A minibinder against sex-regulated protein janus-A

The target, sex-regulated protein janus-A, has the sequence: MSAFPDTTEEERAQAAAMREGGQAATAQETDAEAAKPDTAADAPSTSTVFDTIQEAGIDEDARQKYVLIKLTKDDETKFLVRGRKFAAYHKDAAQPTIELLQQNLTPGMYFRVMGGGRITHSSETKKIEIFGYSYGFPWQDEPMHETSKEVLAKAYPDYTITTSNEGY

The starting design is an 80-residue minibinder: QKKYPDAEVYEDENGTVYLEFAGYQMSASKDGYETSKKGDVDAKAYRSPLIALQRLFLDLIEKIYSAKEIVRILKNFVNQ

This is the structural model for those sequences.
């Protein structure tokens, strides 16, 4: 059984242009607008990225793609919520954080992108909605939007936060 | 010198794709995309090639490639 969603024949034909993908993936300064880097990549060596990384990182007043990332150090776990408006793909919401984590991993530390969906944030109504799924980062079973809600509730204590396992 | 010395790319029985390079292991499966550090390697010494591999791997995952295609593309990339 495939580890990811299977592709159609049309998608495979389109992927043929990427068979030489190394050139296309050379770190183009894809503007990814790492405008929301998790920062601290060069933080003082007395703390690890595990200790300093911000758990909640979403755009305000937007409907956006998001992913949930699990960061583990030994037996300790943190969950990171990462949303980004105008992201063409869910990887665009994840990529700045994944690059930061990769650069700062130590033995005994790993991270996993658990899945993706969408978030709607409104400062006018003080509401956050968490819903949907991602084809590129499918949830293993049911979406873990309740975990994402717990993360966001700490950053947005005055907000009404709802989850749904339905929708896009 | 090769840009990705000793890089390994493979698929296991469950369709999980692995990419191992410079003491790092990247993998993708139905359980998600994962990265871990397996060795005590100075990440700064390999920063550019690690970023390139991660970006390629994520791009292939998002474009909904099969595990076999991802392995083939990654192998071609690391053997340049």
């Amino acid at each position: 059984m495939s580890a990811f969603p299977d592709t159609t024949e049309e998608e495979r034909a389109q992927a043929a242009a990427m068979r030489e993908g190394g050139q296309a993936a050379t770190a183009q300064e894809t503007d990814a607008e790492a405008a929301k880097p998790d920062t601290a990549a060069d933080a003082p060596s007395t703390s690890t990225v595990f200790d300093t990384i911000q758990e909640a990182g979403i755009d305000e007043d937007a409907r956006q793609k998001y992913v949930l990332i699990k960061l583990t150090k030994d037996d300790e776990t943190k969950f990171l919520v990462r949303g980004r408006k105008f992201a063409a793909y869910h990887k665009d919401a994840a990529q700045p954080t994944i690059e930061l984590l990769q650069q700062n991993l130590t033995p005994g530390m790993y991270f996993r992108v658990m899945g993706g969906g969408r978030i709607t944030h409104s400062s006018e109504t003080k509401k956050i909605e968490i819903f949907g799924y991602s084809y590129g980062f499918p949830w293993q079973d049911e979406p873990m939007h309740e975990t994402s809600k717990e993360v966001l509730a700490k950053a947005y204590p005055d907000y009404t936060i709802t989850t749904s396992n339905e929708g896009y | 010198q090769k840009k990705y010395p000793d890089a390994e790319v493979y698929e296991d029985e469950n369709g999980t794709v692995y990419l191992e390079f410079a003491g790092y292991q990247m993998s993708a499966s139905k359980d998600g995309y994962e990265t871990s550090k397996k060795g005590d390697v100075d990440a700064k010494a390999y920063r550019s090639p690690l970023i390139a591999l991660q970006r390629l791997f994520l791009d292939l995952i998002e474009k909904i490639y099969s595990a076999k295609e991802i392995v083939r593309i990654l192998k071609n990339f690391v053997n340049q």

The site centres on a target strand, including Tyr110 to Val113, and the helical surface from His90 to Gln103. The binder's fourth strand pairs with the former, and its first helix lies against the latter. All structures and outcomes here are computed predictions, with no measurements behind them. Each trial alters the baseline, the best binder design so far.

The first trial puts tryptophan in place of Glu34 and threonine in place of Ile51. Glu34, on the pairing strand, rests on target Tyr110 and forms a salt bridge with target Arg112; Ile51, on the helix, touches target Gln103. Applied to this binder, the pair is predicted to be severely detrimental to binding. No reliable pose emerges, though losing the salt bridge is a plausible cause.

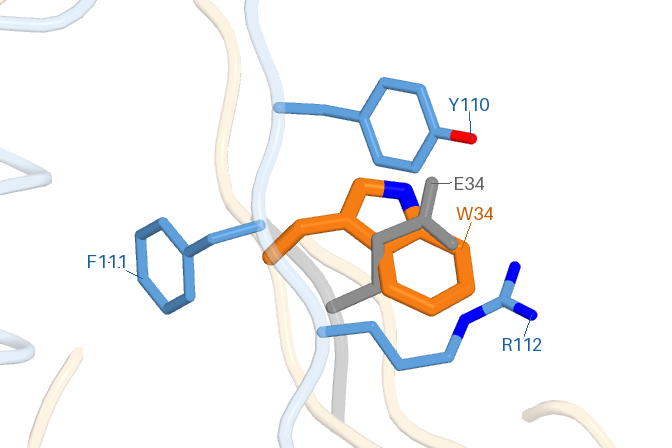
Tryptophan in place of Glu34, overlaid on the baseline pose near target Tyr110 and Arg112, with the old side chain gray, the new orange and the target blue. In every panel, a dashed line is a polar contact in that particular model; only those that persist from model to model count as bonds in the text.

Next come valine in place of Thr35, a strand residue touching target Leu105 and Phe111, and methionine in place of Arg47, a helix residue touching target Gln103. In their presence, predicted binding appears enhanced, and the variant becomes the baseline. Those contacts and the backbone hydrogen bond to target Phe111 persist, while a shifted pose brings binder Ile51 against target Glu99. Valine exchanges a hydroxyl for a methyl, which may suit its nonpolar neighbours, but either replacement could be responsible.

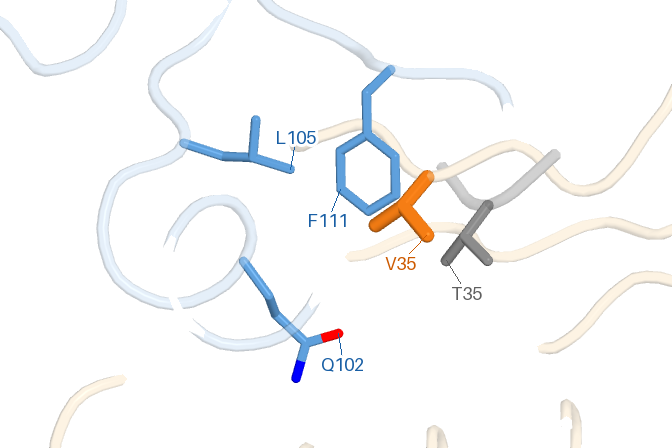
Valine in place of Thr35, beside target Gln102, Leu105 and Phe111.

The third trial combines arginine in place of Glu34 with proline in place of Ser36; both original strand residues touch target Tyr110. Versus the baseline, the variant is predicted to be much the weaker binder. It cannot be placed with confidence. Arginine probably repels target Arg112, and proline may distort the pairing strand.

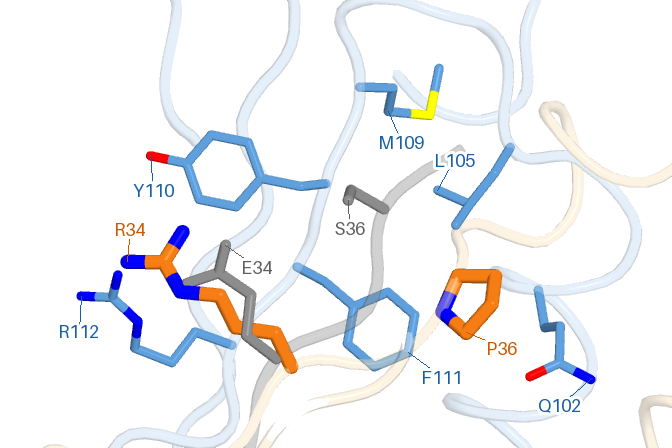
Arginine in place of Glu34 and proline in place of Ser36, overlaid on the baseline pose near target Tyr110 and Arg112.

Alanine in place of Glu34 is then evaluated with histidine in place of Leu50, a helix residue whose backbone hydrogen-bonds to target Gln102. The computed call on binding is strongly unfavorable. The complex has no dependable geometry. Alanine adds neither bulk nor charge, so the missing salt bridge may be enough, although histidine could also contribute.

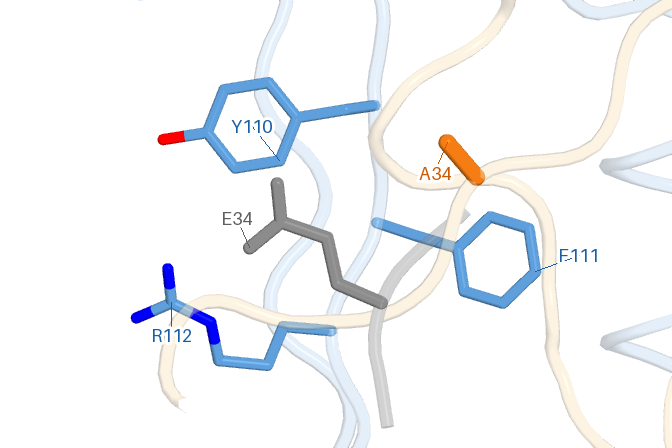
Alanine in place of Glu34, overlaid on the baseline pose near target Tyr110 and Arg112.

The fifth trial puts valine in place of Leu58 and methionine in place of Glu62, both on the helix. The leucine touches target Lys91, Ile98 and Phe137; the glutamate hydrogen-bonds to the backbone of target His90 and Lys91. As modelled, the variant probably binds less strongly. Valine reaches only target Lys91, and methionine meets target Lys91, Gly136 and Phe137. The new packing seemingly fails to repay the lost reach and hydrogen bonds.

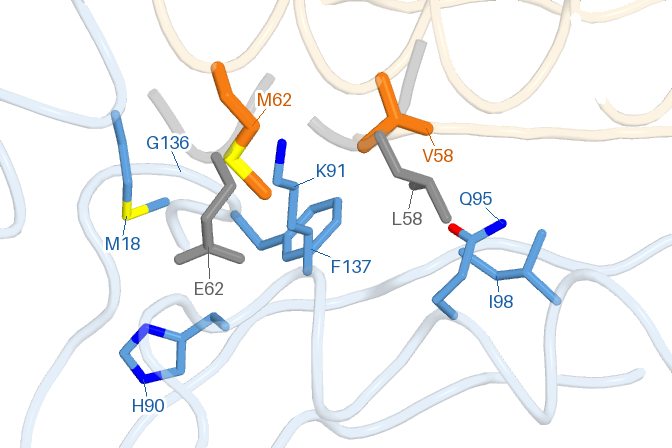
Valine in place of Leu58 and methionine in place of Glu62, near target His90, Lys91, Ile98 and Phe137.

Tyrosine in place of Glu34 and phenylalanine in place of Leu58 again alter the partners of target Arg112 and Ile98. Per the model, binding moves sharply downward. Tyrosine keeps the packing but not the salt bridge, phenylalanine adds target Ala94 and Val113, and binder Leu50 loses its hydrogen bond as the pose shifts. Extra contacts need not mean a better fit.

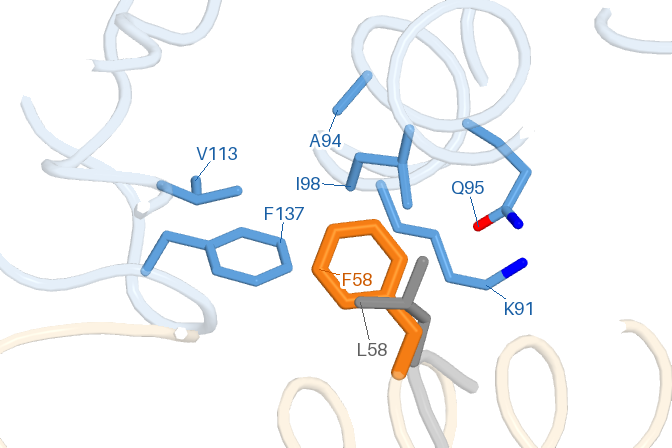
Phenylalanine in place of Leu58, among target Lys91, Ala94, Ile98, Val113 and Phe137.

The seventh trial brings phenylalanine in place of Val35, which lies against target Leu105 and Phe111, and tyrosine in place of Ile51, which meets target Glu99 and Gln103. These replacements are predicted to be highly detrimental to binding. Phenylalanine gains target Gln102, tyrosine loses target Gln103, and binder Tyr24 parts from target Gln102 and Leu105. The larger rings may lever this edge of the interface open.

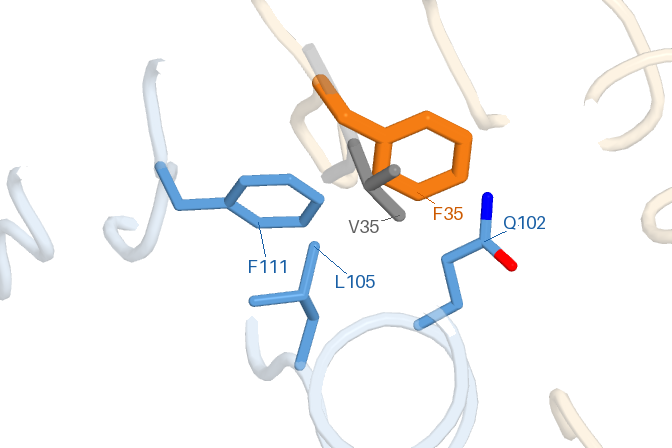
Phenylalanine in place of Val35, beside target Gln102, Leu105 and Phe111.

Lysine in place of Glu34 and alanine in place of Leu50 change the residues bonded to target Arg112 and Gln102. In their presence, modelled binding appears greatly diminished. No trustworthy pose is found, but lysine would set like charges together where there was a salt bridge.

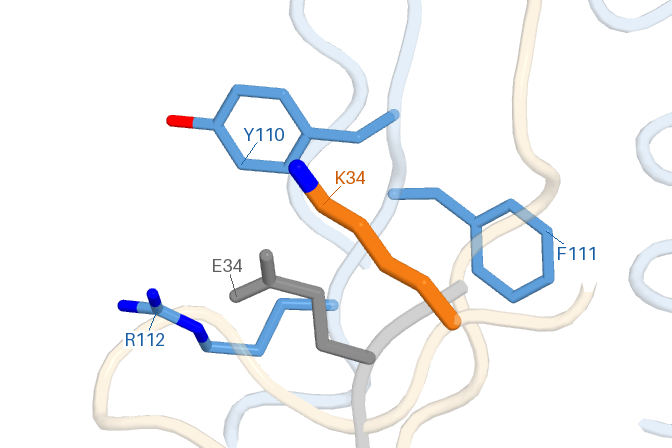
Lysine in place of Glu34, overlaid on the baseline pose near target Tyr110 and Arg112.

The ninth trial puts threonine in place of Met47 and tyrosine in place of Ile61, helix residues touching target Gln103 and Phe137 respectively. Versus the baseline, this is expected to be a far weaker binder. Its placement is uncertain, so contacts offer no explanation. Threonine may weaken the helix, or tyrosine may crowd target Phe137.

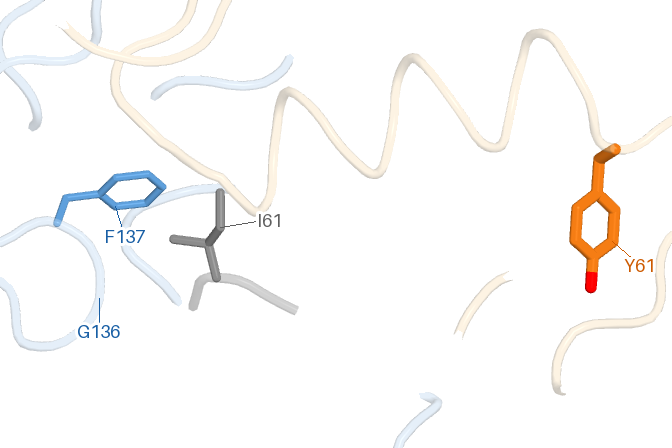
Tyrosine in place of Ile61, overlaid on the baseline pose near target Gly136 and Phe137.

Phenylalanine in place of Glu34 is evaluated with serine in place of Leu50, again opposite target Arg112 and Gln102. The predicted effect on binding is very unfavorable. No convincing complex results. A ring cannot supply glutamate's charge, and serine supports a helix less well than leucine; either may matter.

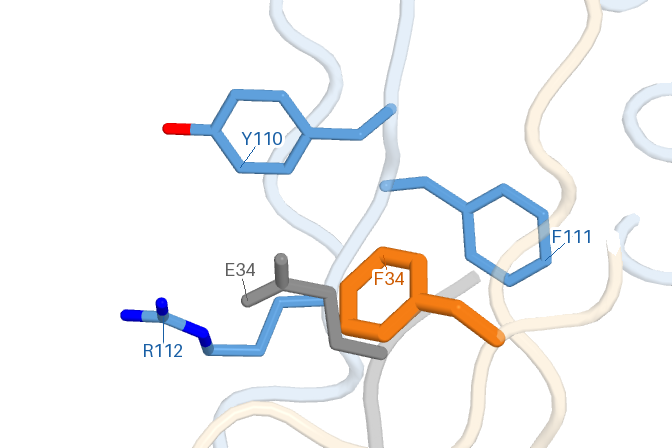
Phenylalanine in place of Glu34, overlaid on the baseline pose near target Tyr110 and Arg112.

The eleventh trial puts phenylalanine in place of Tyr33, a strand residue touching target Ile98 and Val113, and glutamine in place of Ile64, a loop residue touching target Tyr135. The variant is predicted to bind much more strongly and becomes the baseline. Phenylalanine keeps the packing and backbone bond with target Val113 but leaves Ile98, while glutamine adds target Met1. The pose shifts, and binder Gln54 loses its hydrogen bond to target Gln102. Shedding a hydroxyl may ease burial of the ring, but the contacts do not explain so large a gain.

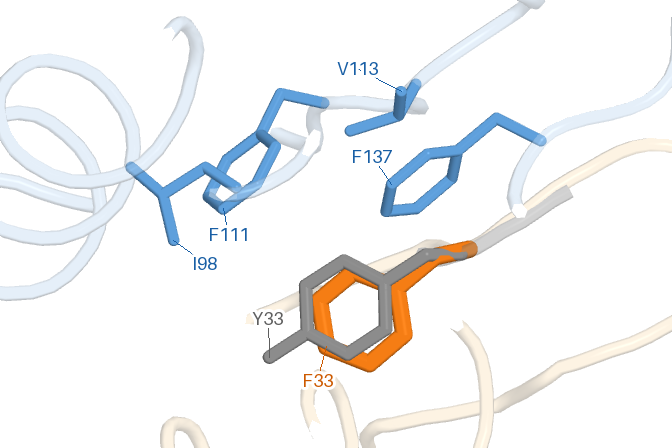
Phenylalanine in place of Tyr33, near target Ile98, Phe111, Val113 and Phe137.

Methionine in place of Phe33 and tyrosine in place of Val35 alter the residues paired with target Val113 and Phe111. Per the model, binding moves steeply downward. Both backbone bonds survive, but methionine's packing moves from target Val113 to Phe137, and tyrosine's from target Leu105 to Ile98. Binder Glu62 also loses its bond to target His90. As with phenylalanine earlier, a ring at binder position 35 may push the partners out of alignment.

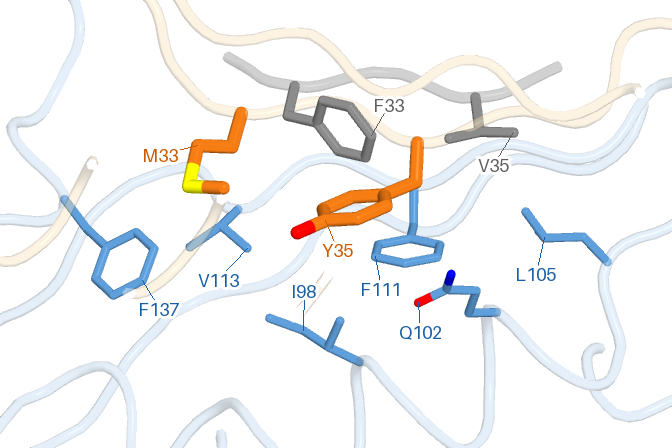
Methionine in place of Phe33 and tyrosine in place of Val35, near target Ile98, Leu105, Phe111, Val113 and Phe137.

The thirteenth trial puts methionine in place of Gln54 and isoleucine in place of Leu58, along the helix. The glutamine hydrogen-bonds to target Gln95 and touches Ile98 and Gln102; the leucine now touches target Lys91 and Phe137. Applied to this binder, the pair is predicted to be beneficial for binding, and both are carried forward. Methionine lies against target Ile98, Glu99 and Gln102, and isoleucine against target Lys91, Gln95 and Ile98. Together they may give target Ile98 better nonpolar cover.

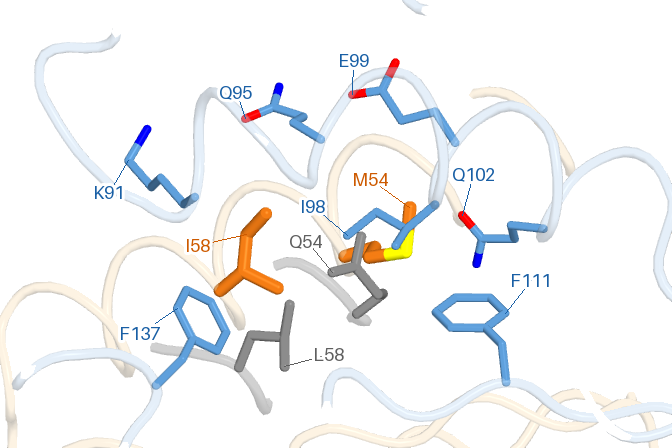
Methionine in place of Gln54 and isoleucine in place of Leu58, along target Lys91, Gln95, Ile98, Glu99 and Gln102.

Next come arginine in place of Tyr24 and glutamate in place of Gln64. The tyrosine, on the third strand, touches target Leu105 and bonds to the backbone of target Gln102; the glutamine touches target Tyr135. With both present, predicted binding appears essentially unaffected, and the baseline stands. Arginine adds a hydrogen bond to target Gln102, glutamate moves to target Phe4, and binder Val35 loses target Leu105. Gains and losses may cancel.

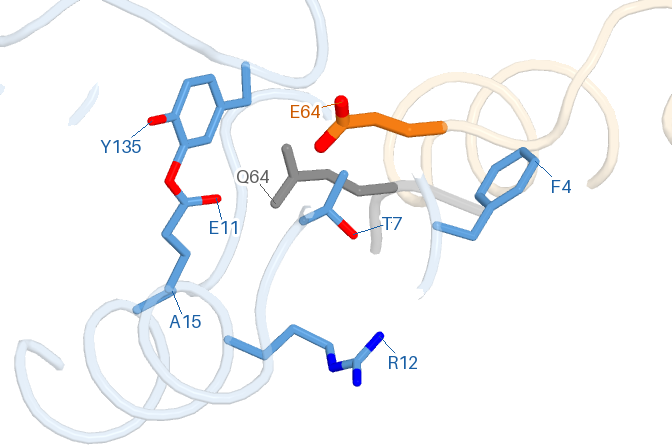
Glutamate in place of Gln64, near target Phe4, Arg12 and Tyr135.

The fifteenth trial puts valine in place of Ile61, which only grazes target Gly136 and Phe137, and glutamine in place of Tyr65, a loop residue now without a lasting contact. Versus the baseline, the variant is predicted to be about an equally good binder, and it is not kept. Valine settles against target Phe137, as does binder Ile58, which leaves target Gln95 and Ile98. Glutamine stays unengaged. The packing seems merely redistributed.

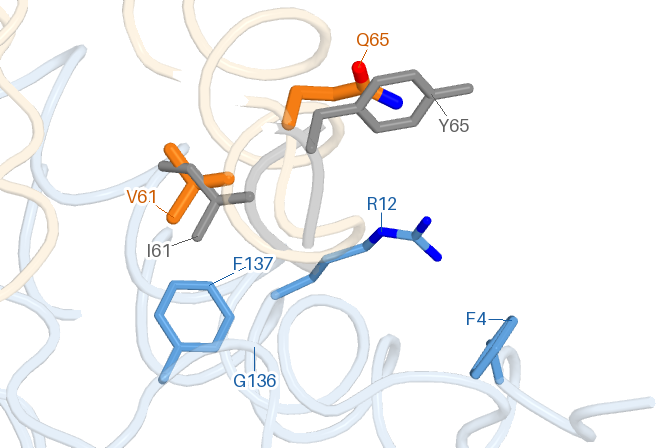
Valine in place of Ile61 and glutamine in place of Tyr65, with target Phe4, Arg12, Gly136 and Phe137.

The best design comes from the thirteenth trial and carries Phe33, Val35, Met47, Met54, Ile58 and Gln64. It is predicted to bind far better than the start, through a confidently modelled interface.

Its sequence is: QKKYPDAEVYEDENGTVYLEFAGYQMSASKDGFEVSKKGDVDAKAYMSPLIALMRLFIDLIEKQYSAKEIVRILKNFVNQ

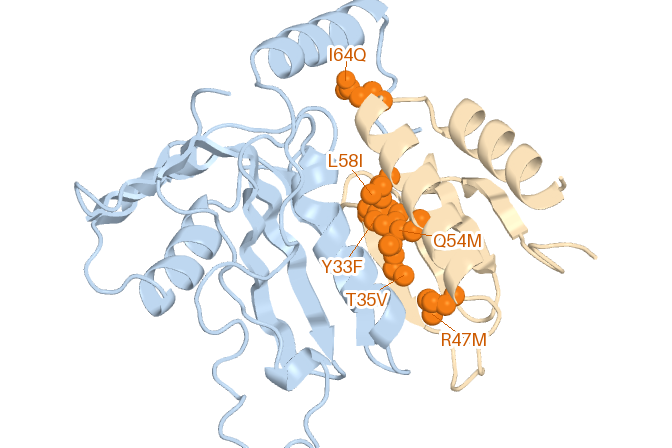
The final complex, with the target pale blue, the binder pale orange and side chains that differ from the start as orange spheres.

The predictions favor a binder strand whose positions 33 and 35 pair with the backbone of target Val113 and Phe111, carrying phenylalanine and a compact valine respectively. Between them belongs glutamate, facing target Arg112: every variant lacking it fares far worse, though each also carries a second replacement. On the binder helix, they favor nonpolar side chains at 54 and 58 long enough to reach target Ile98. Around these, the best design keeps its polar links: binder Arg55 to target Glu99, binder Asp59 to target Lys91, and binder Glu62 to the backbone of target His90 and Lys91.

Binder positions 24, 64 and 65 appear more tolerant. With the caution that all replacements come in pairs, the predictions argue against aromatic rings at binder positions 35, 58 and 61, proline in the pairing strand, and disturbing binder Leu50 or Ile51.